User: The target is thiamine-phosphate pyrophosphorylase from Actinomycetes.

Target sequence: MLHLGQDDLPLPVAHEIAPDALIGRSTHDAEQVARALDEDVDYFCVGPCWPTPTKPGRPAPGLDLVRHTASLAPTKPWFAIGGIDAERLPEVLDAGATRIVVVRAITEAEDPQAAALTLKAALKAALRA

Starting minibinder: RRIRLDLDGVTIKAGIEPDPDDPDSVVLYVYARGRETEVRVPSSDASDYEIVFFFDAETDKTFVAPARKSDGSIVLPAYEV

Computed backbone of the complex, before any changes:
Amino acid sequence: MLHLGQDDLPLPVAHEIAPDALIGRSTHDAEQVARALDEDVDYFCVGPCWPTPTKPGRPAPGLDLVRHTASLAPTKPWFAIGGIDAERLPEVLDAGATRIVVVRAITEAEDPQAAALTLKAALKAALRA
Amino acid sequence: RRIRLDLDGVTIKAGIEPDPDDPDSVVLYVYARGRETEVRVPSSDASDYEIVFFFDAETDKTFVAPARKSDGSIVLPAYEV
């Protein structure tokens, strides 16, 4: 996988550099979601679901963007991202996500193994419910 | 920063560590299923990167990659667990 932010490499350059990689796109508003559905990317990410200390003064699109994206019934895979942990996961799933990206809930956990297994199990259980 | 964990019988190792051959660089790496890739970025940029886990319940697949913070840019091909 090669994942691109809005200001990263142009898509044709990414395909040239990594012709065998799945290419993904970060999206932060509904226009970007629509664009990601229309461009030649294999998947896209939607978020952040919760505020992150990345760019001051930029509001997080939150779960409303997740709900919006789910309502479009996208024809390519998409992932919810940003501040997701086991406590918050039910809200993300209620918004319509079946795929998530997790960082600090695993990397900063006292037990990264247990954190990863917990999140994976909860995600699978919700899909079958 | 180093992570080692087992998911579904697969050992995953990932990290962001100093490059032993270049003090001005760090190595971002992932190992899973006998495959390993790495990329080098300037040491001054090391804090911009983190190890990211993708969970896909539709396919029951997990992927891991190093990525840039905040915009989710991935600097290596993610490996399926």

The structures and binding effects discussed here are predicted, not measured.

What does V52L+D56E+S73H+A78L do to the binder in the first round?

Model: Binder V52 rests on target V103, D56 touches target F79 and forms a salt bridge with R99, S73 hydrogen-bonds to target D8, and A78 meets target M1. Predicted binding is essentially unchanged, so the starting design remains the reference. Binder L52 also reaches target V101, E56 keeps the salt bridge but leaves F79, and H73 pairs its backbone with target H3. Binder E58 loses its hydrogen bond to target T98, so gains and losses may cancel.

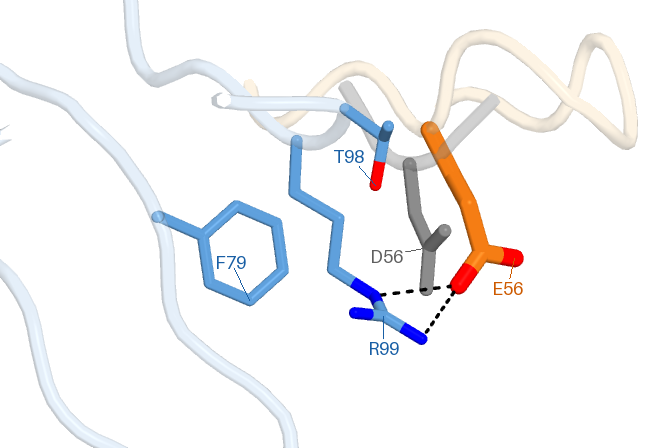
D56E near target F79, T98 and R99, with the old side chain gray, the new one orange and target residues blue. These views use one predicted model apiece and draw its polar contacts as dashes; the description keeps to bonds found in a majority of the models.

User: What about L5M+F54L+D71P+P77G?

Model: Binder L5 lies against target P112 and Q113, and F54 against target Y43, F79 and V101. Loop residue D71 contacts target G5 and S26, near the like-charged target D8, while P77 grazes target M1. The predicted effect is neutral. Binder M5 adds target A116, L54 keeps F79 and V101, and P71 loses steady contact. Methionine and leucine probably preserve enough hydrophobic packing.

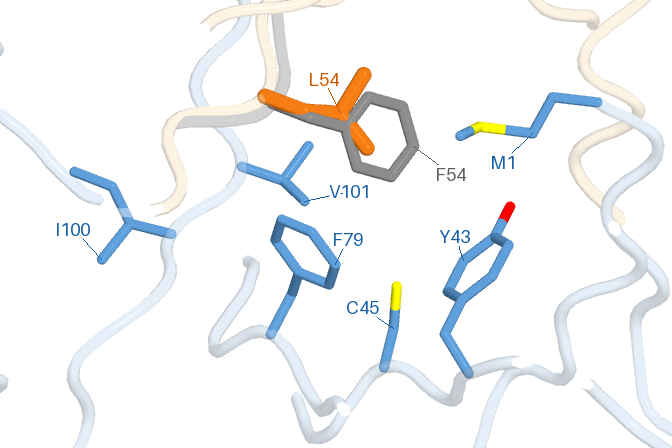
F54L with target Y43, F79 and V101.

User: And S70E?

Model: Binder S70, in a loop, only brushes target T54. The modelled interaction stays about as strong. The glutamate skims target K55 without a salt bridge, which may be why the charge adds little.

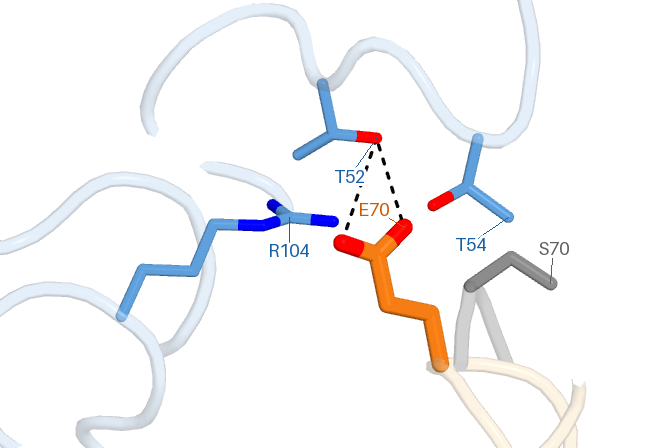
S70E with target T52, T54 and R104.

User: How does A78P fare?

Model: Binder A78 sits in a loop against target M1. Predicted binding is unchanged. Proline keeps that contact, suggesting that the loop accepts a more constrained backbone here.

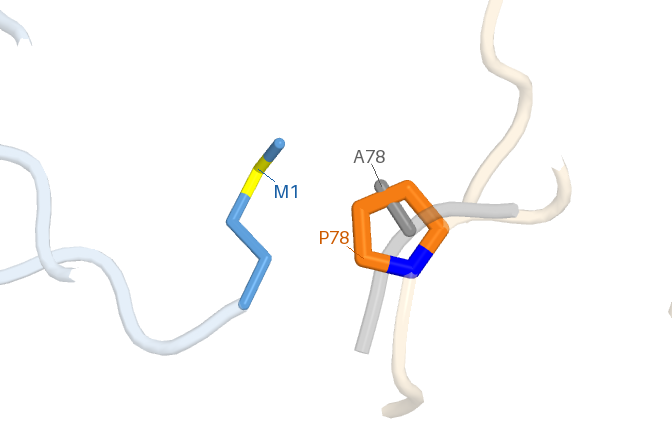
A78P beside target M1.

User: What happens with L5I?

Model: L5, on the binder's first strand, touches target P112 and Q113. The predicted effect is neutral. Isoleucine keeps both and adds A116 on the same target helix, so one aliphatic shape seems to serve as well as the other.

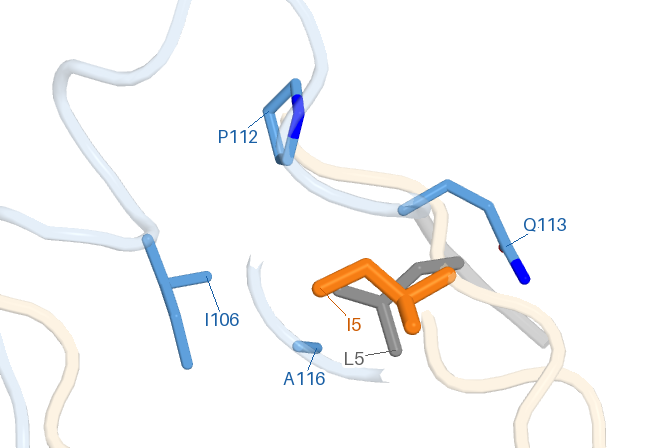
L5I with target I106, P112, Q113 and A116.

User: And F63Y?

Model: F63, on the binder's sixth strand, leans on target M1. The modelled interaction holds steady. Tyrosine offers the same ring to the methionine, and its hydroxyl apparently finds no useful partner.

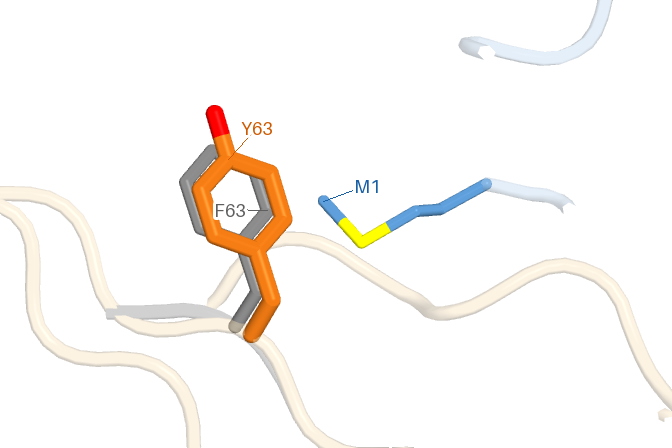
F63Y beside target M1.

User: What does L5N do?

Model: Binder L5 covers target P112 and Q113. Predicted binding is reduced. Asparagine keeps Q113 but loses P112. Since isoleucine and methionine both retain that contact and are tolerated, the likely cause is that a short polar amide makes a poor partner for the nonpolar proline ring.

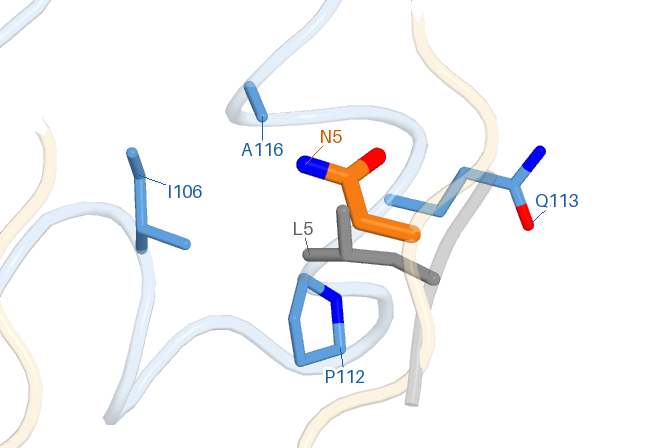
L5N with target I106, P112, Q113 and A116.

User: How about F53W?

Model: F53, on the binder's fifth strand, pairs its backbone with target V102 and rests against target I106. Predicted binding is about the same. Tryptophan preserves both interactions. Contacts appear elsewhere, including a salt bridge from binder D60 to target K120, but phenylalanine seems already large enough for this spot.

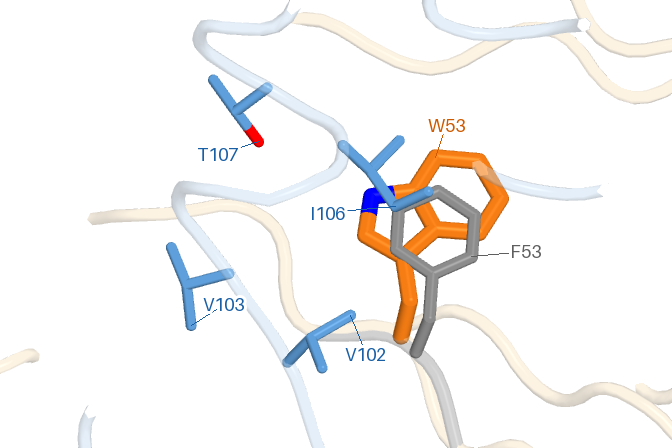
F53W with target V102, V103, I106 and T107.

User: What comes of I3V+E50R+I51L+D60H?

Model: Binder I3 touches target T107, E50 touches target V103, I51 grazes target V102, V103 and T107, and D60 forms a salt bridge with target K124. Overall, the predicted effect is neutral. Binder V3 loses steady contact, R50 stays on V103, L51 remains peripheral, and H60 trades the salt bridge for a backbone hydrogen bond with target K120. Extra packing by binder F53 against target V102 and T107 may compensate.

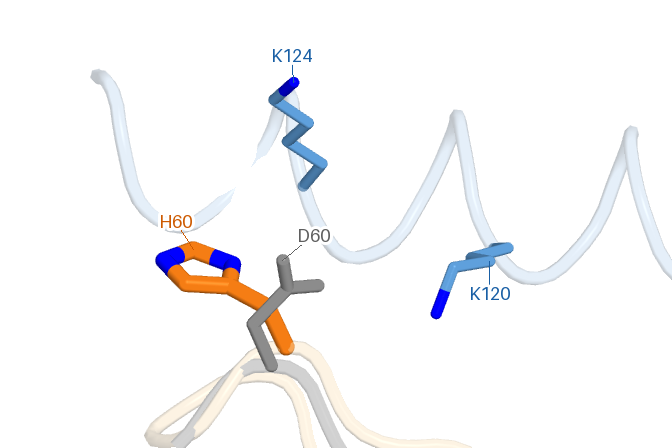
D60H with target K120 and K124.

User: And A78K?

Model: Binder A78 contacts target M1. The modelled interaction is neither stronger nor weaker. Lysine touches that methionine just as leucine and proline do, so side-chain identity appears to matter little here.

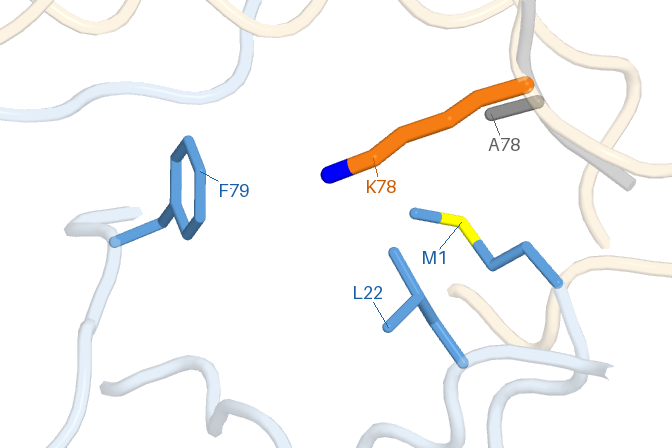
A78K with target M1, L22 and F79.

User: What about L5P+F53Y+F55W+I74Y?

Model: Binder L5 touches target P112 and Q113, while F53, F55 and I74 pair their backbones with target V102, I100 and H3, respectively. F55 also nestles among target I100, V102, I106 and K120. The predicted effect is strongly negative. The binder can no longer be placed reliably, so there are no new contacts to interpret. Proline may disrupt the first strand, or tryptophan may overfill the F55 site, but no single mutation can be blamed.

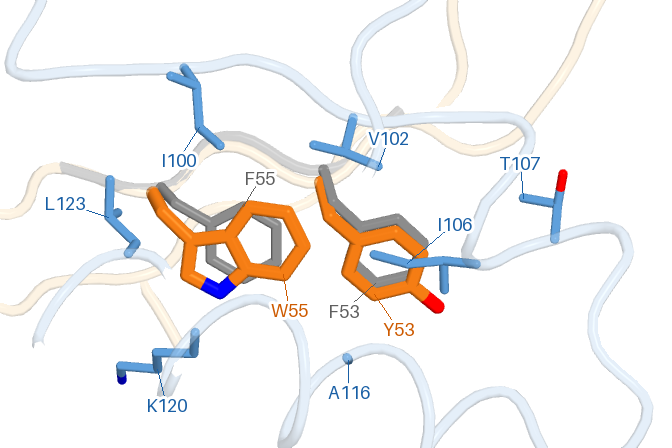
F55W and F53Y with target I100, V102, I106 and K120.

User: How does L7I+I51M+F54V+D56E turn out?

Model: Binder L7 touches target L117, I51 is at the fringe, F54 covers target Y43, F79 and V101, and D56 meets target F79 and R99. The modelled interaction gets weaker. Binder I7 shifts to target K120, V54 retains only F79, and E56 retains only its salt bridge. Binder F55 also stops packing against target I100. Because D56E is tolerated in round one, the small valine is a plausible cause, though it is not isolated.

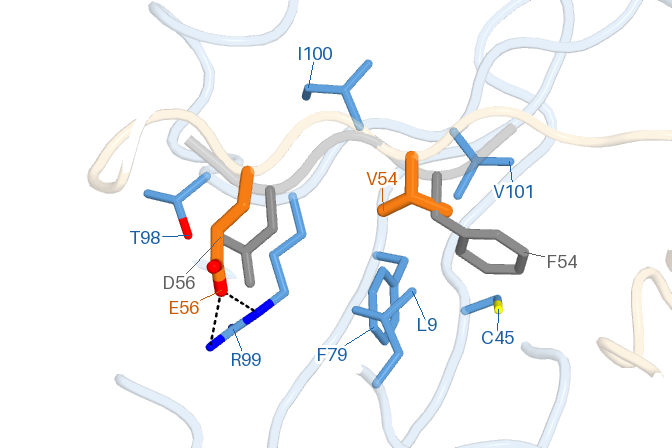
F54V and D56E with target F79, R99, I100 and V101.

User: What does R1M+V39R+S70E+I74Q do?

Model: Binder R1 grazes target T107, V39 has no stable target contact, and S70 brushes target T54. I74 lies against target M1 and H3, pairing its backbone with H3. Predicted binding is improved, and this design becomes the reference. The binder's new M1 settles on target T107, E70 makes a backbone hydrogen bond with target K55, Q74 keeps the H3 pairing, and R39 still has no steady partner. The added contacts may help, but S70E alone is neutral and the credit cannot be assigned.

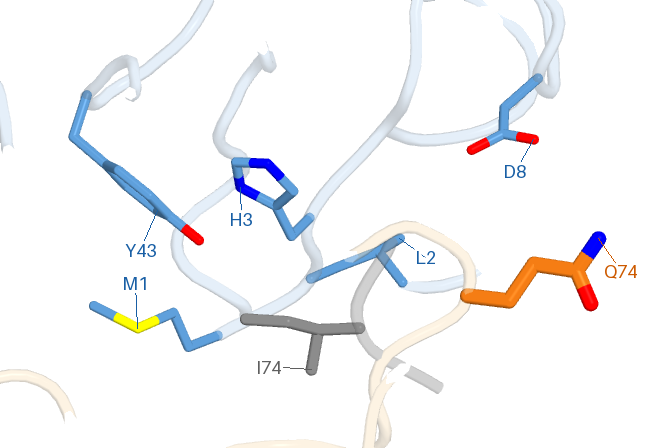
I74Q with target M1, L2, H3, D8 and Y43.

User: On that reference, what does D6S do?

Model: Binder D6 has a backbone hydrogen bond with target Q113. Predicted binding is unchanged. Serine makes the same bond, which suggests that the carboxylate is dispensable.

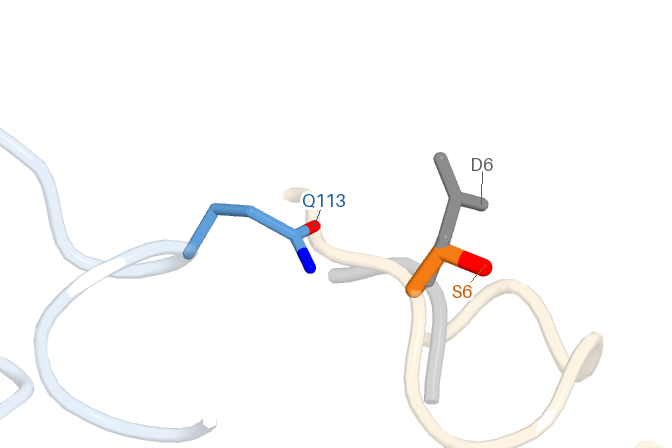
D6S beside target Q113.

User: And V75A?

Model: Binder V75, in a loop, rests on target H3. The predicted effect is neutral. Alanine gives up that contact, so it probably contributes little.

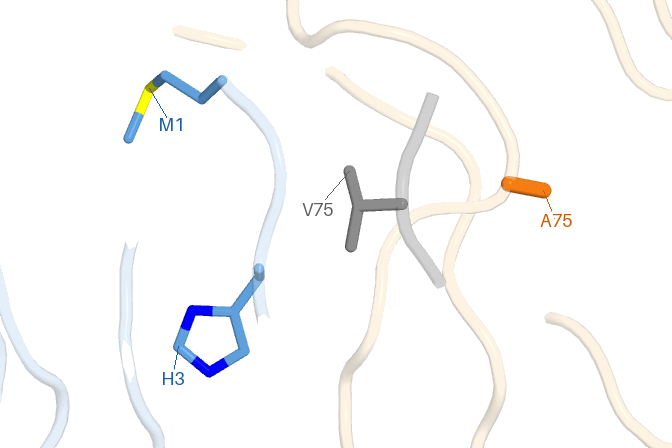
V75A with target M1 and H3.

User: What about the reversal, E70S?

Model: Binder E70 has the backbone hydrogen bond with target K55. The modelled interaction is about as strong, and the reference keeps E70. Serine makes no lasting contact. Together with round three, this suggests that the gain in round thirteen comes from among R1M, V39R and I74Q.

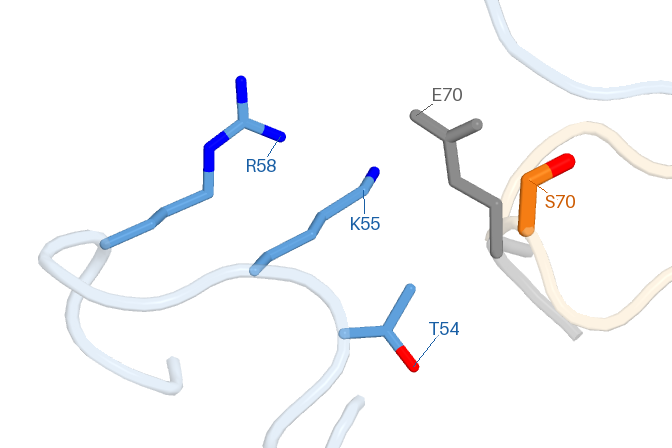
E70S with target T54, K55 and R58.

User: How does F54I+A57L+E58S+G72Y fare?

Model: In this reference, binder F54 touches target M1, Y43, F79 and V101. A57 pairs its backbone with target T98 and meets target L123 and L127, E58 hydrogen-bonds to T98, and G72 skims target H3. Predicted binding is reduced. Binder I54 keeps only F79 and S58 loses the hydrogen bond, although L57 adds target L93 and Y72 reaches target I81 and V103. As with F54V, binder F55 loses its packing on target I100. A beta-branched residue at 54 may fit poorly, but the accompanying mutations could also be responsible.

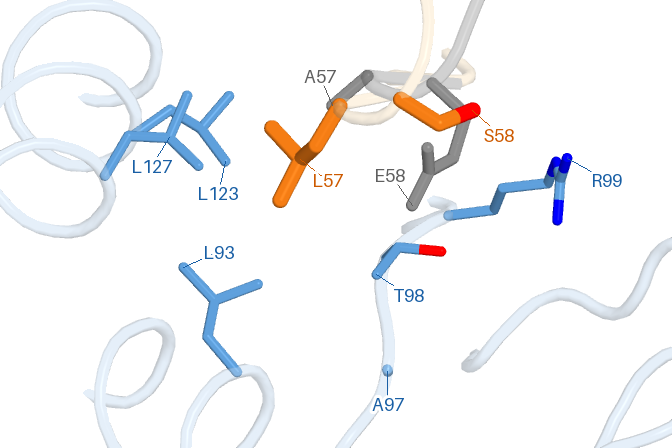
A57L and E58S with target L93, T98, R99, L123 and L127.

User: What happens with L76F?

Model: Binder L76, in a loop, makes only glancing contact with target M1. The predicted effect is positive, and L76F joins the reference. The phenylalanine itself hardly reaches target L2, but binder Q74 and A78 gain hydrogen bonds to the backbone of target M1. The benefit may be indirect, with the ring settling the loop against the start of the target chain.

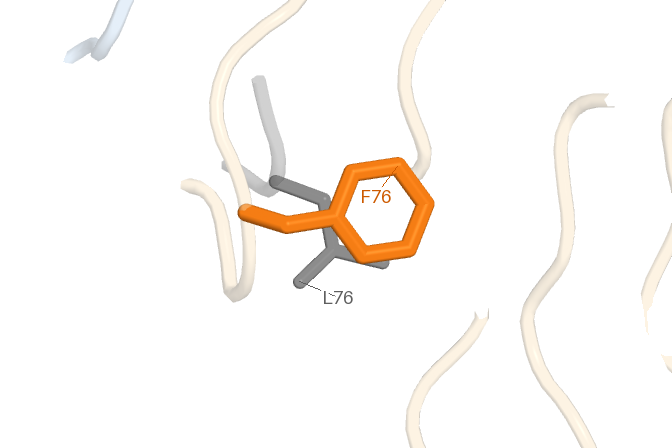
L76F, with no target residue close enough to be drawn.

User: And I51V?

Model: I51, on the binder's fifth strand, lightly brushes target V102, V103 and T107. The modelled interaction gets weaker, so I51 stays. Valine brushes the same residues, and its own contacts do not explain the result. Elsewhere, binder L5 leaves target A116 and E70 loses its bond to target K55, while D71 gains one to target S26. The smaller side chain might subtly shift how the binder sits.

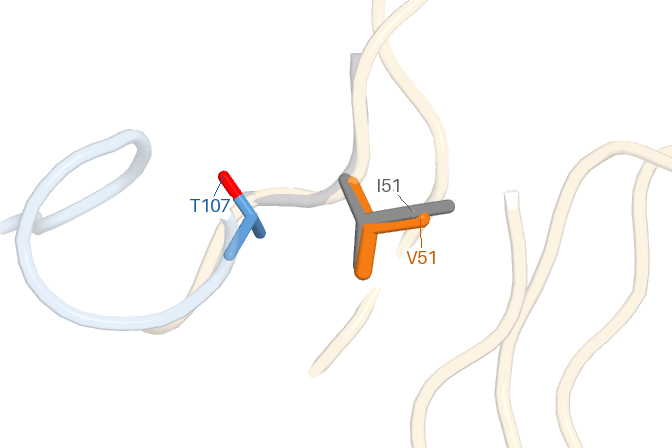
I51V beside target T107.

User: Which design is best overall, and what does this target want from a binder?

Model: The best carries R1M+V39R+S70E+I74Q+L76F. Its predicted binding is greatly improved over the start, and its interface is modelled with confidence.

Final sequence: MRIRLDLDGVTIKAGIEPDPDDPDSVVLYVYARGRETERRVPSSDASDYEIVFFFDAETDKTFVAPARKEDGSQVFPAYEV

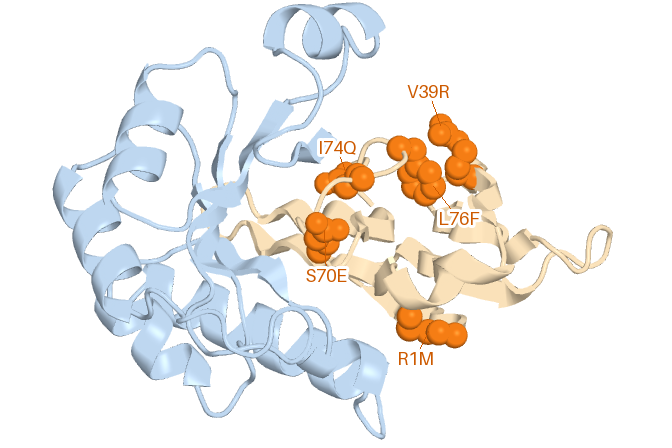
The whole final complex, with the target pale blue, the binder pale orange and side chains that differ from the start as orange spheres.

The predictions favor a binder that pairs backbone to backbone with target V102, I100 and T98, here through positions 53, 55 and 57. Hydrophobic side chains accompany that pairing: phenylalanine or tryptophan at 53 against target I106, phenylalanine or leucine at 54 spanning target F79 and V101, and phenylalanine at 55 among target I100, V102 and I106. Binder position 5 suits leucine, isoleucine or methionine against target P112.

Around this center, acidic binder residues D8, E50, D56 and D60 meet target K120, R104, R99 and K124, respectively, though the charges at 50 and 60 appear replaceable. The binder loop holds target M1 and H3 through hydrogen bonds from positions 74 and 78. Phenylalanine is favored at 76, while 70, 75 and 78 tolerate the substitutions tried.

The predictions argue against asparagine at binder position 5 and valine at 51. With less certainty, because they come only in combinations, they also discourage valine or isoleucine at 54, proline at 5 and tryptophan at 55.